Student: The target is a bacterial HPt domain-containing protein: MSTEKIRVAIDPDLQDLIPGFLENRGKDLGKMREALLAEDLEILRSIGHSLKGVGGGYGFHRISEIGAAIETSAKAGDLDSITPQLDNLADYLERLEVVYE

The starting design is a 94-residue minibinder: SEEAERKTRQPDKELLEKALKALQKSNKEIEKEFPKAKGEALKKLHREARRVYRIAQLIYEAAGILKAEELEEQIKELIKEAGPLHERVRRAAQ

Co-folded model of the target and the binder:
Amino acid sequence: MSTEKIRVAIDPDLQDLIPGFLENRGKDLGKMREALLAEDLEILRSIGHSLKGVGGGYGFHRISEIGAAIETSAKAGDLDSITPQLDNLADYLERLEVVYE
Amino acid sequence: SEEAERKTRQPDKELLEKALKALQKSNKEIEKEFPKAKGEALKKLHREARRVYRIAQLIYEAAGILKAEELEEQIKELIKEAGPLHERVRRAAQ
């Protein structure tokens, strides 16, 4: 059992954007869980691709890594590999603590 | 598919659109107040002008990642206005 926070340093100039950005990642998680149940590989690929790009752009590199893994798994038709990545994203978002430096 | 990708990017695009509108409003207010500002009010306008310019540059990059061409162009227009305004206010506040 881990209660440790995951601290991420973000440019203070982005501070007003961060709550909305993180809310949108929660929406992505919900959409991907629905897509996984429907076995919709194209939606999973698309969201994975988007996470890869926007995660890196805002400085959330772990989100970018998870998105890339989901995109790769979706392209390969590997639904089983996507389940743990959705769990990784959910855990990350729950434990995330943004600091502005 | 392009439609799926467009729907995925829409919430992030809307976030940047809201940010752009707020920055445009701030930039216009700075431009309006600059001729009247002295002392501490001028220093405050400098900090605000710097913030508008820096955030505009950051969201310009984000819009490029999202491939939001119309939004990217609108942000570029703000940068063209905000950069020179920031420089003028900075010089006056020295």

Where do they meet?

Tutor: Every structure and outcome here is a computational prediction, not an assay result. The binder's first helix lays Leu15 against target Leu17, Gly20 and Phe21, while binder Glu5 and Asp12 pair with target Arg45 and Arg25. Its second helix brings Arg51 and Arg54 to target Asp16 and Asp13. Each candidate is compared with the parent, the best design so far.

Student: What happens when binder Leu15 goes to Trp?

Tutor: Predicted affinity is far lower. Leucine rests against target Leu17, Gly20 and Phe21, whereas the tryptophan candidate cannot be placed reliably. The large ring probably doesn't fit there.

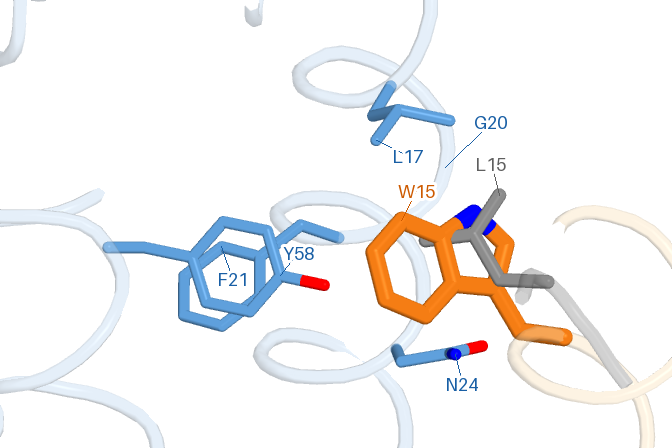
Leu15 to Trp near target Leu17, Gly20 and Phe21, with the old side chain gray, the new one orange and target residues blue. Throughout, dashed lines are the polar contacts of just the one model drawn; the text counts only contacts that most of the models share.

Student: And Leu16 to Val, next door?

Tutor: The prediction is essentially unchanged, so the parent stays. Leucine only grazes target Tyr58 and valine makes no lasting contact, so there seems little to lose.

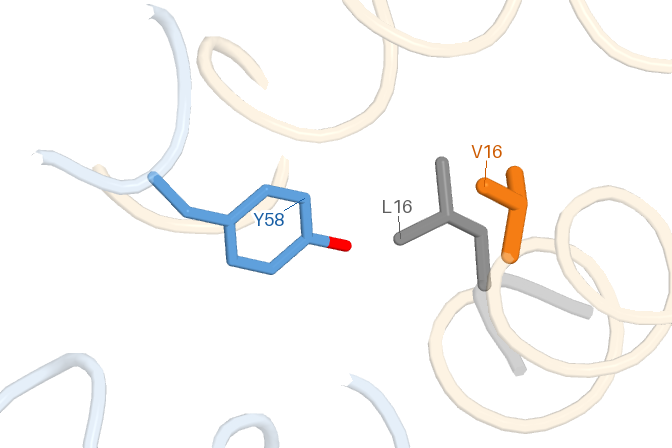
Leu16 to Val beside target Tyr58.

Student: What about Thr8 to Leu with Arg54 to Asn?

Tutor: That candidate is predicted to bind more weakly. In the parent, Thr8 touches target Ile47 and Arg54 forms a salt bridge with target Asp13. The new arrangement is uncertain, and neither substitution can be singled out.

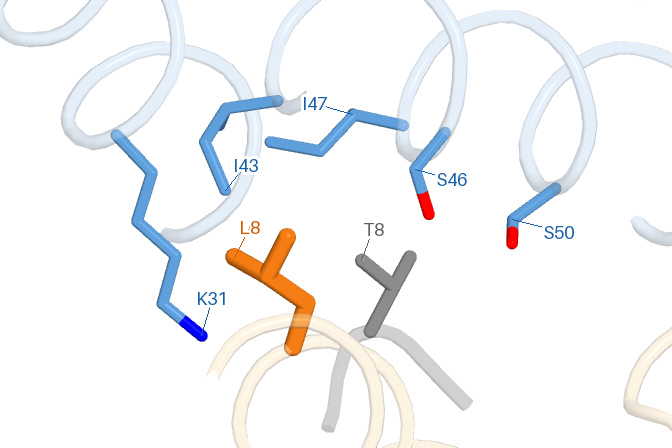
Thr8 to Leu near target Ser46, Ile47 and Ser50.

Student: Arg54 to Leu with Ile55 to Val?

Tutor: It comes out far behind in the prediction. Both original residues meet target Asp13 from the second helix. Leucine cannot keep the salt bridge and valine has less reach, but without a dependable structure that explanation is only an inference.

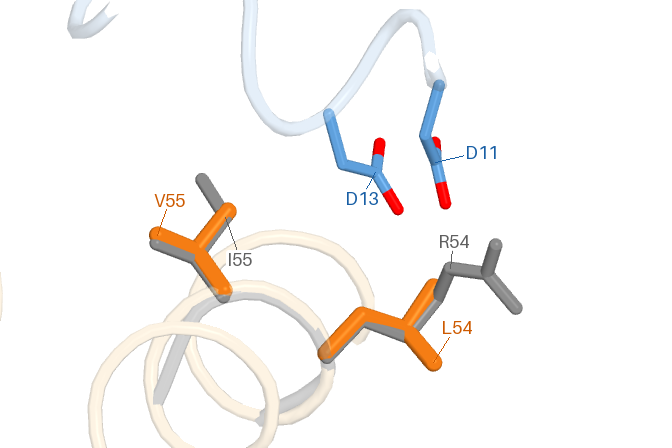
Arg54 to Leu and Ile55 to Val, laid onto the parent's pose by target Asp11 and Asp13.

Student: Arg54 to Val with Ile59 to Val?

Tutor: This is computed to be strongly unfavorable. It removes the charge facing target Asp13 and shortens a side chain that brushes target Leu17. No trustworthy placement emerges to show which matters more.

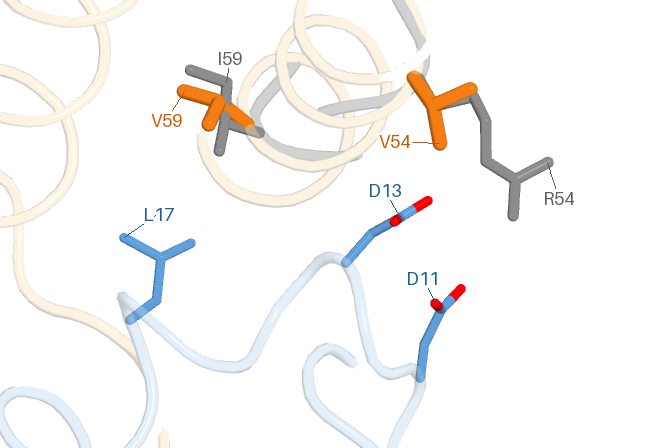
Arg54 to Val and Ile59 to Val, laid onto the parent's pose by target Asp11, Asp13 and Leu17.

Student: Lys13 to Ile with Ile55 to Thr?

Tutor: Predicted affinity is much higher, and this becomes the parent. Binder position 13 has no stable target contact before or after. Ile55 simply leans on target Asp13, whereas threonine hydrogen-bonds to that residue's backbone. Elsewhere, binder Thr8 gains a hydrogen bond to target Ser46, and binder Ala19 and Leu58 reach target Leu17 and Asp11. A hydroxyl plausibly suits this polar spot, though the two substitutions aren't separated.

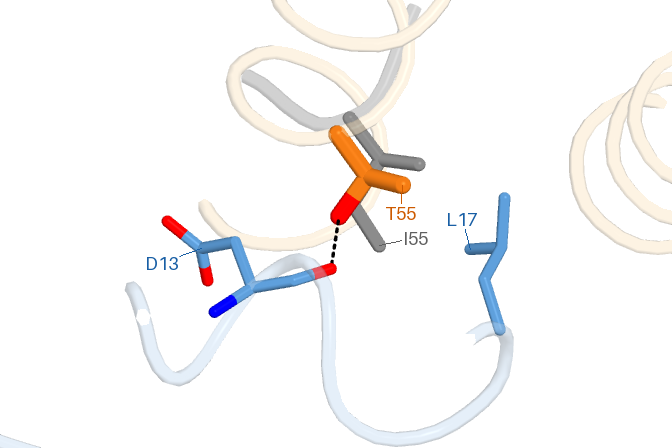
Ile55 to Thr beside target Asp13 and Leu17.

Student: From that parent, Ser1 to Asn with Arg54 to Asn?

Tutor: Predicted binding is about level, and neither is kept. Binder position 1 retains its backbone hydrogen bond to target Glu42 and adds some packing there. Asn54 trades salt bridges with target Asp11 and Asp13 for a hydrogen bond to Asp13, while binder Ala4 loses its backbone bond to target Ser46. A neutral polar group can apparently serve at position 54.

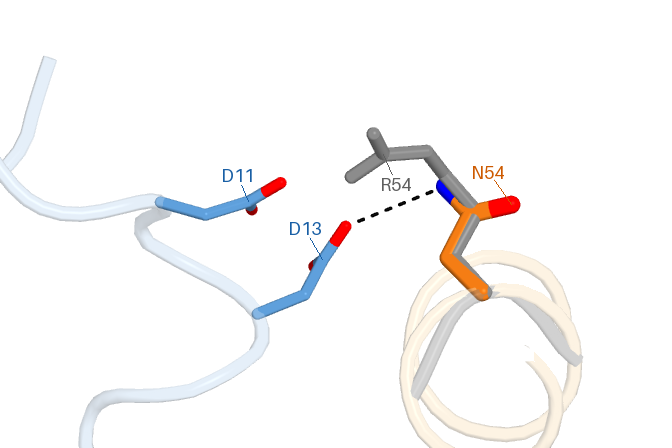
Arg54 to Asn facing target Asp11 and Asp13.

Student: Pro11 to Arg with Arg54 to Asn?

Tutor: The pair is predicted to destabilize the complex greatly. Binder position 11 still hydrogen-bonds to target Asn24, but now puts a positive charge near target Lys27 and Lys31. The binder shifts, Asn54 disengages, and Glu5 loses its salt bridge to target Arg45. Since the previous candidate tolerates Asn54, suspicion falls on Arg11.

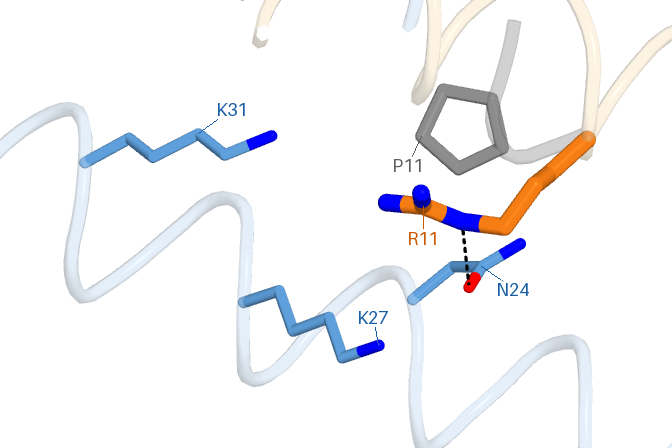
Pro11 to Arg near target Asn24, Lys27 and Lys31.

Student: Pro11 to Asp with Leu16 to Ile?

Tutor: It is predicted to bind far more weakly. The new aspartate keeps the backbone bond to target Asn24 and even pairs with target Lys31, while Ile16 gives up faint contacts with target Leu17 and Tyr58. Yet the binder moves, losing backbone bonds to target Glu42 and Ser46. With both charges faring poorly, proline's rigid shape may be what counts, although neither substitution appears alone.

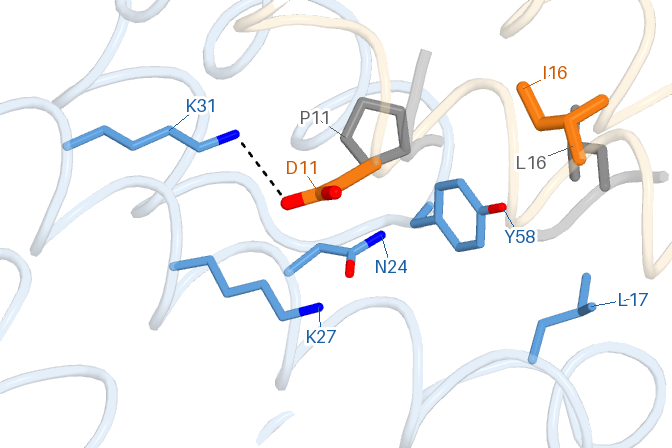
Pro11 to Asp and Leu16 to Ile, with target Leu17, Asn24, Lys31 and Tyr58.

Student: Ala19 to Lys with Leu58 to Val?

Tutor: Predicted affinity is sharply lower. Lys19 keeps the contact with target Leu17 and adds a salt bridge to target Asp16. But where Leu58 spans target Asp11, Asp13 and Leu14, valine reaches only Leu14. Binder Thr55 also loses its hydrogen bond, and Arg54 its pairing with target Asp11. Those losses may outweigh the new bridge.

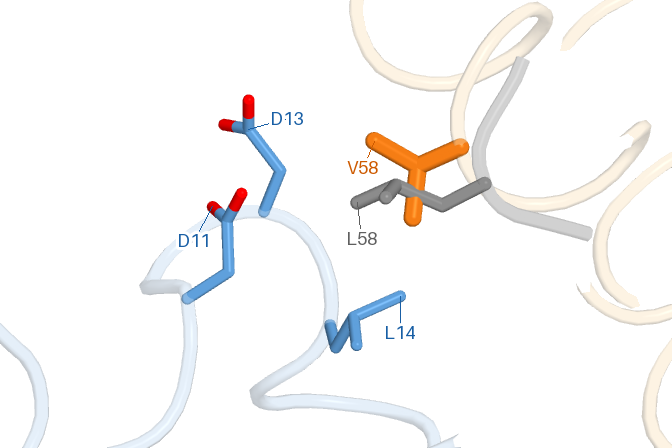
Leu58 to Val against target Asp11, Asp13 and Leu14.

Student: Arg51 to Phe on its own?

Tutor: That is computed to be highly unfavorable. In this parent, arginine hydrogen-bonds to the backbone of target Pro12. Phenylalanine instead lies against target Asp13, and binder Arg54 loses its bridge to target Asp11. A nonpolar ring seems a poor match for this acidic patch.

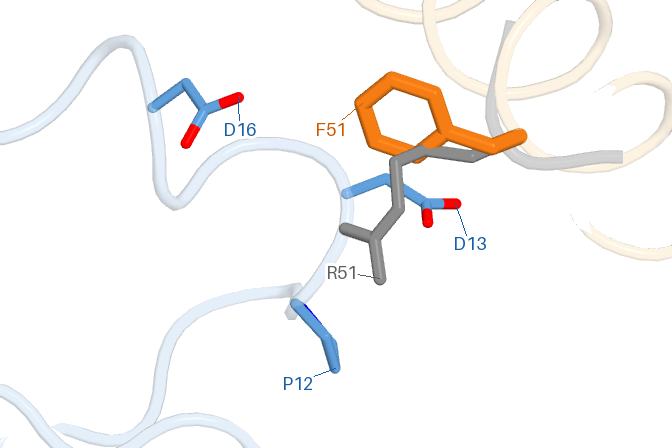
Arg51 to Phe near target Pro12, Asp13 and Asp16.

Student: Ile59 to Leu?

Tutor: It falls far behind in the prediction. Isoleucine sits against target Leu17, but leucine holds no consistent contact. The binder shifts, bringing its Glu5 and Asp12 near the like charges of target Glu42 and Asp28. The two side chains are the same size, so their branching probably matters.

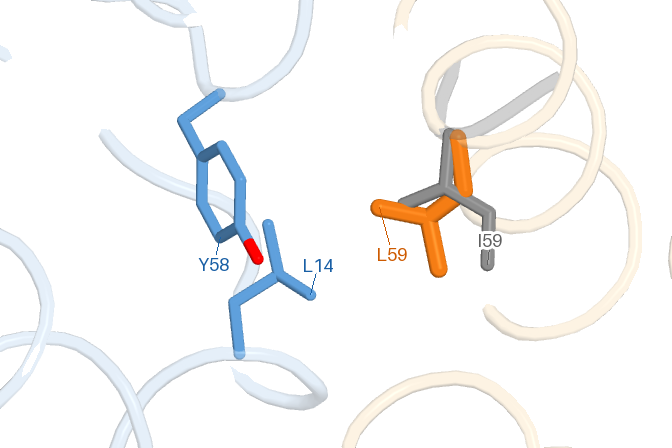
Ile59 to Leu, with the old binder laid onto the new pose near target Leu14 and Tyr58.

Student: Arg54 to Glu?

Tutor: Predicted affinity is lower. The salt bridges to target Asp11 and Asp13 vanish, and glutamate finds no partner. The binder moves and loses hydrogen bonds to target Glu42 and Ser46. Repulsion from the aspartates is a likely cause.

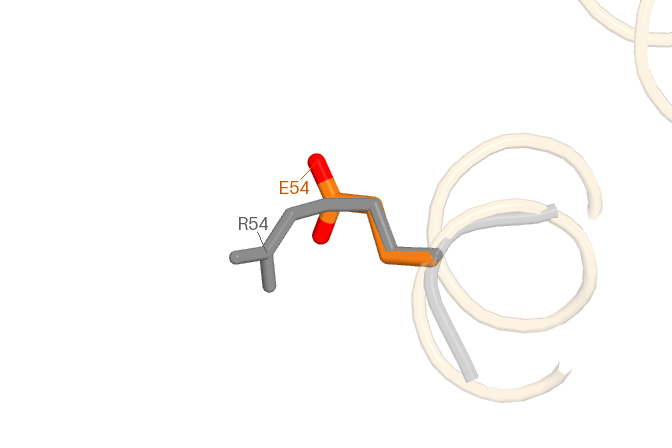
Arg54 to Glu, with the old binder laid onto the new pose and no target residue close enough to draw.

Student: Asp12 to Glu with Ala19 to Ile?

Tutor: Together they are predicted to destabilize the complex severely. In the parent, Asp12 engages target Asn24 and Arg25, and Ala19 nestles against target Leu17. Both replacements are larger and might crowd the interface, but the candidate's placement is too uncertain to tell.

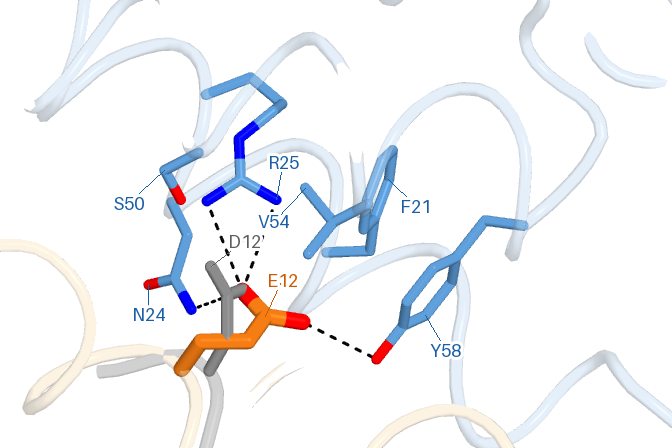
Asp12 to Glu near target Phe21, Asn24, Arg25 and Val54.

Student: Ala4 to Lys?

Tutor: Predicted affinity hardly moves, so the parent stands. A backbone hydrogen bond to target Ser46 gives way to contact with target Glu42, apparently an even trade.

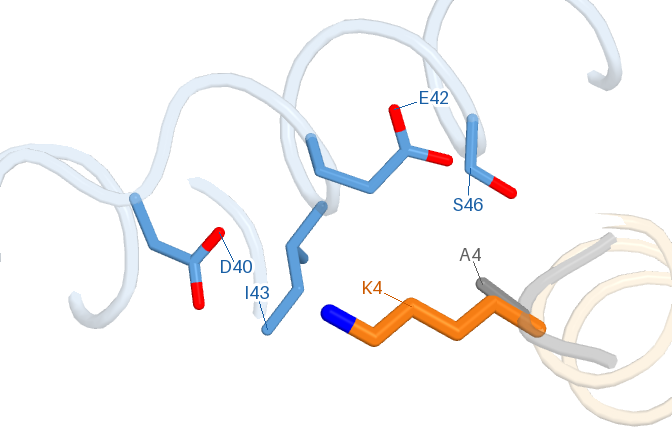
Ala4 to Lys near target Glu42 and Ser46.

Student: Thr8 to Ala?

Tutor: This candidate is predicted to bind more tightly and becomes the parent. Alanine stays against target Ile47, although binder positions 4 and 8 both lose hydrogen bonds to target Ser46. Binder Glu5 and Asp12 gain packing with target Arg45 and Val54, so a smaller side chain may let the first helix settle more snugly.

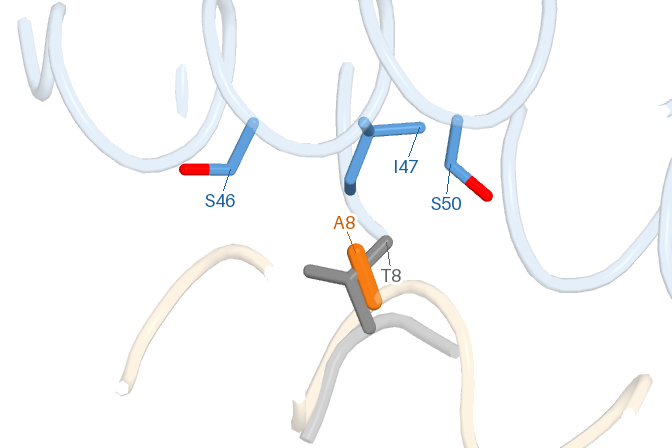
Thr8 to Ala beside target Ser46, Ile47 and Ser50.

Student: Glu5 to Asp with Ala62 to Ile?

Tutor: The pair comes out ahead in the prediction and is kept. Asp5 preserves the salt bridge to target Arg45 but gives up glutamate's packing against target Arg45 and His49. Where Ala62 has no lasting contact, isoleucine reaches target Gly57 and Tyr58. That added nonpolar contact could explain the gain, but neither substitution is isolated.

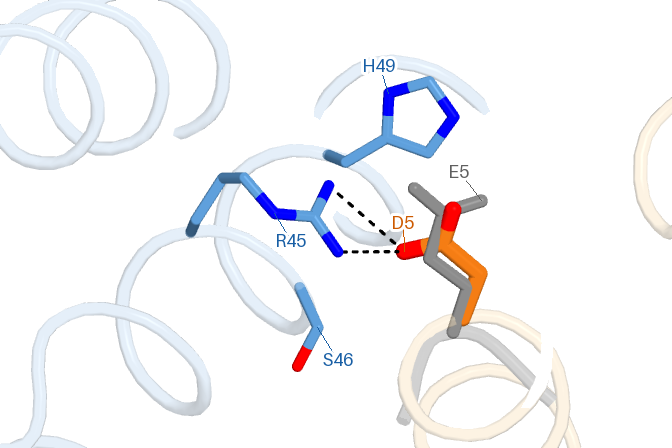
Glu5 to Asp near target Arg45, Ser46 and His49.

Student: Which design is best overall?

Tutor: That one, predicted to bind far more tightly than the start. It carries Glu5 to Asp, Thr8 to Ala, Lys13 to Ile, Ile55 to Thr and Ala62 to Ile: SEEADRKARQPDIELLEKALKALQKSNKEIEKEFPKAKGEALKKLHREARRVYRTAQLIYEIAGILKAEELEEQIKELIKEAGPLHERVRRAAQ

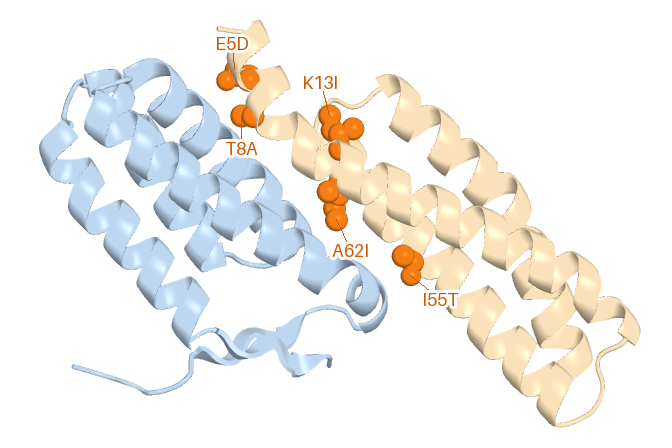
The final complex, with the target pale blue, the binder pale orange and side chains that differ from the start as orange spheres.

Student: So what does this target want from a binder?

Tutor: On the binder's first helix, the predictions favor acids at positions 5 and 12 facing target Arg45 and Arg25, a small residue at 8, proline at 11, and leucine at 15 against target Gly20 and Phe21.

On the second helix, they favor hydrogen-bond donors toward the target's acidic patch: Arg51, Thr55, and arginine or possibly asparagine at 54. Beside these, nonpolar Leu58, Ile59 and Ile62 cover target Leu14, Leu17 and Tyr58.

They disfavor tryptophan at binder position 15, phenylalanine at 51, an acid at 54 and even leucine at 59. Less certainly, since those substitutions come in pairs, they argue against a charge at 11, a nonpolar residue at 54 and a shorter one at 58.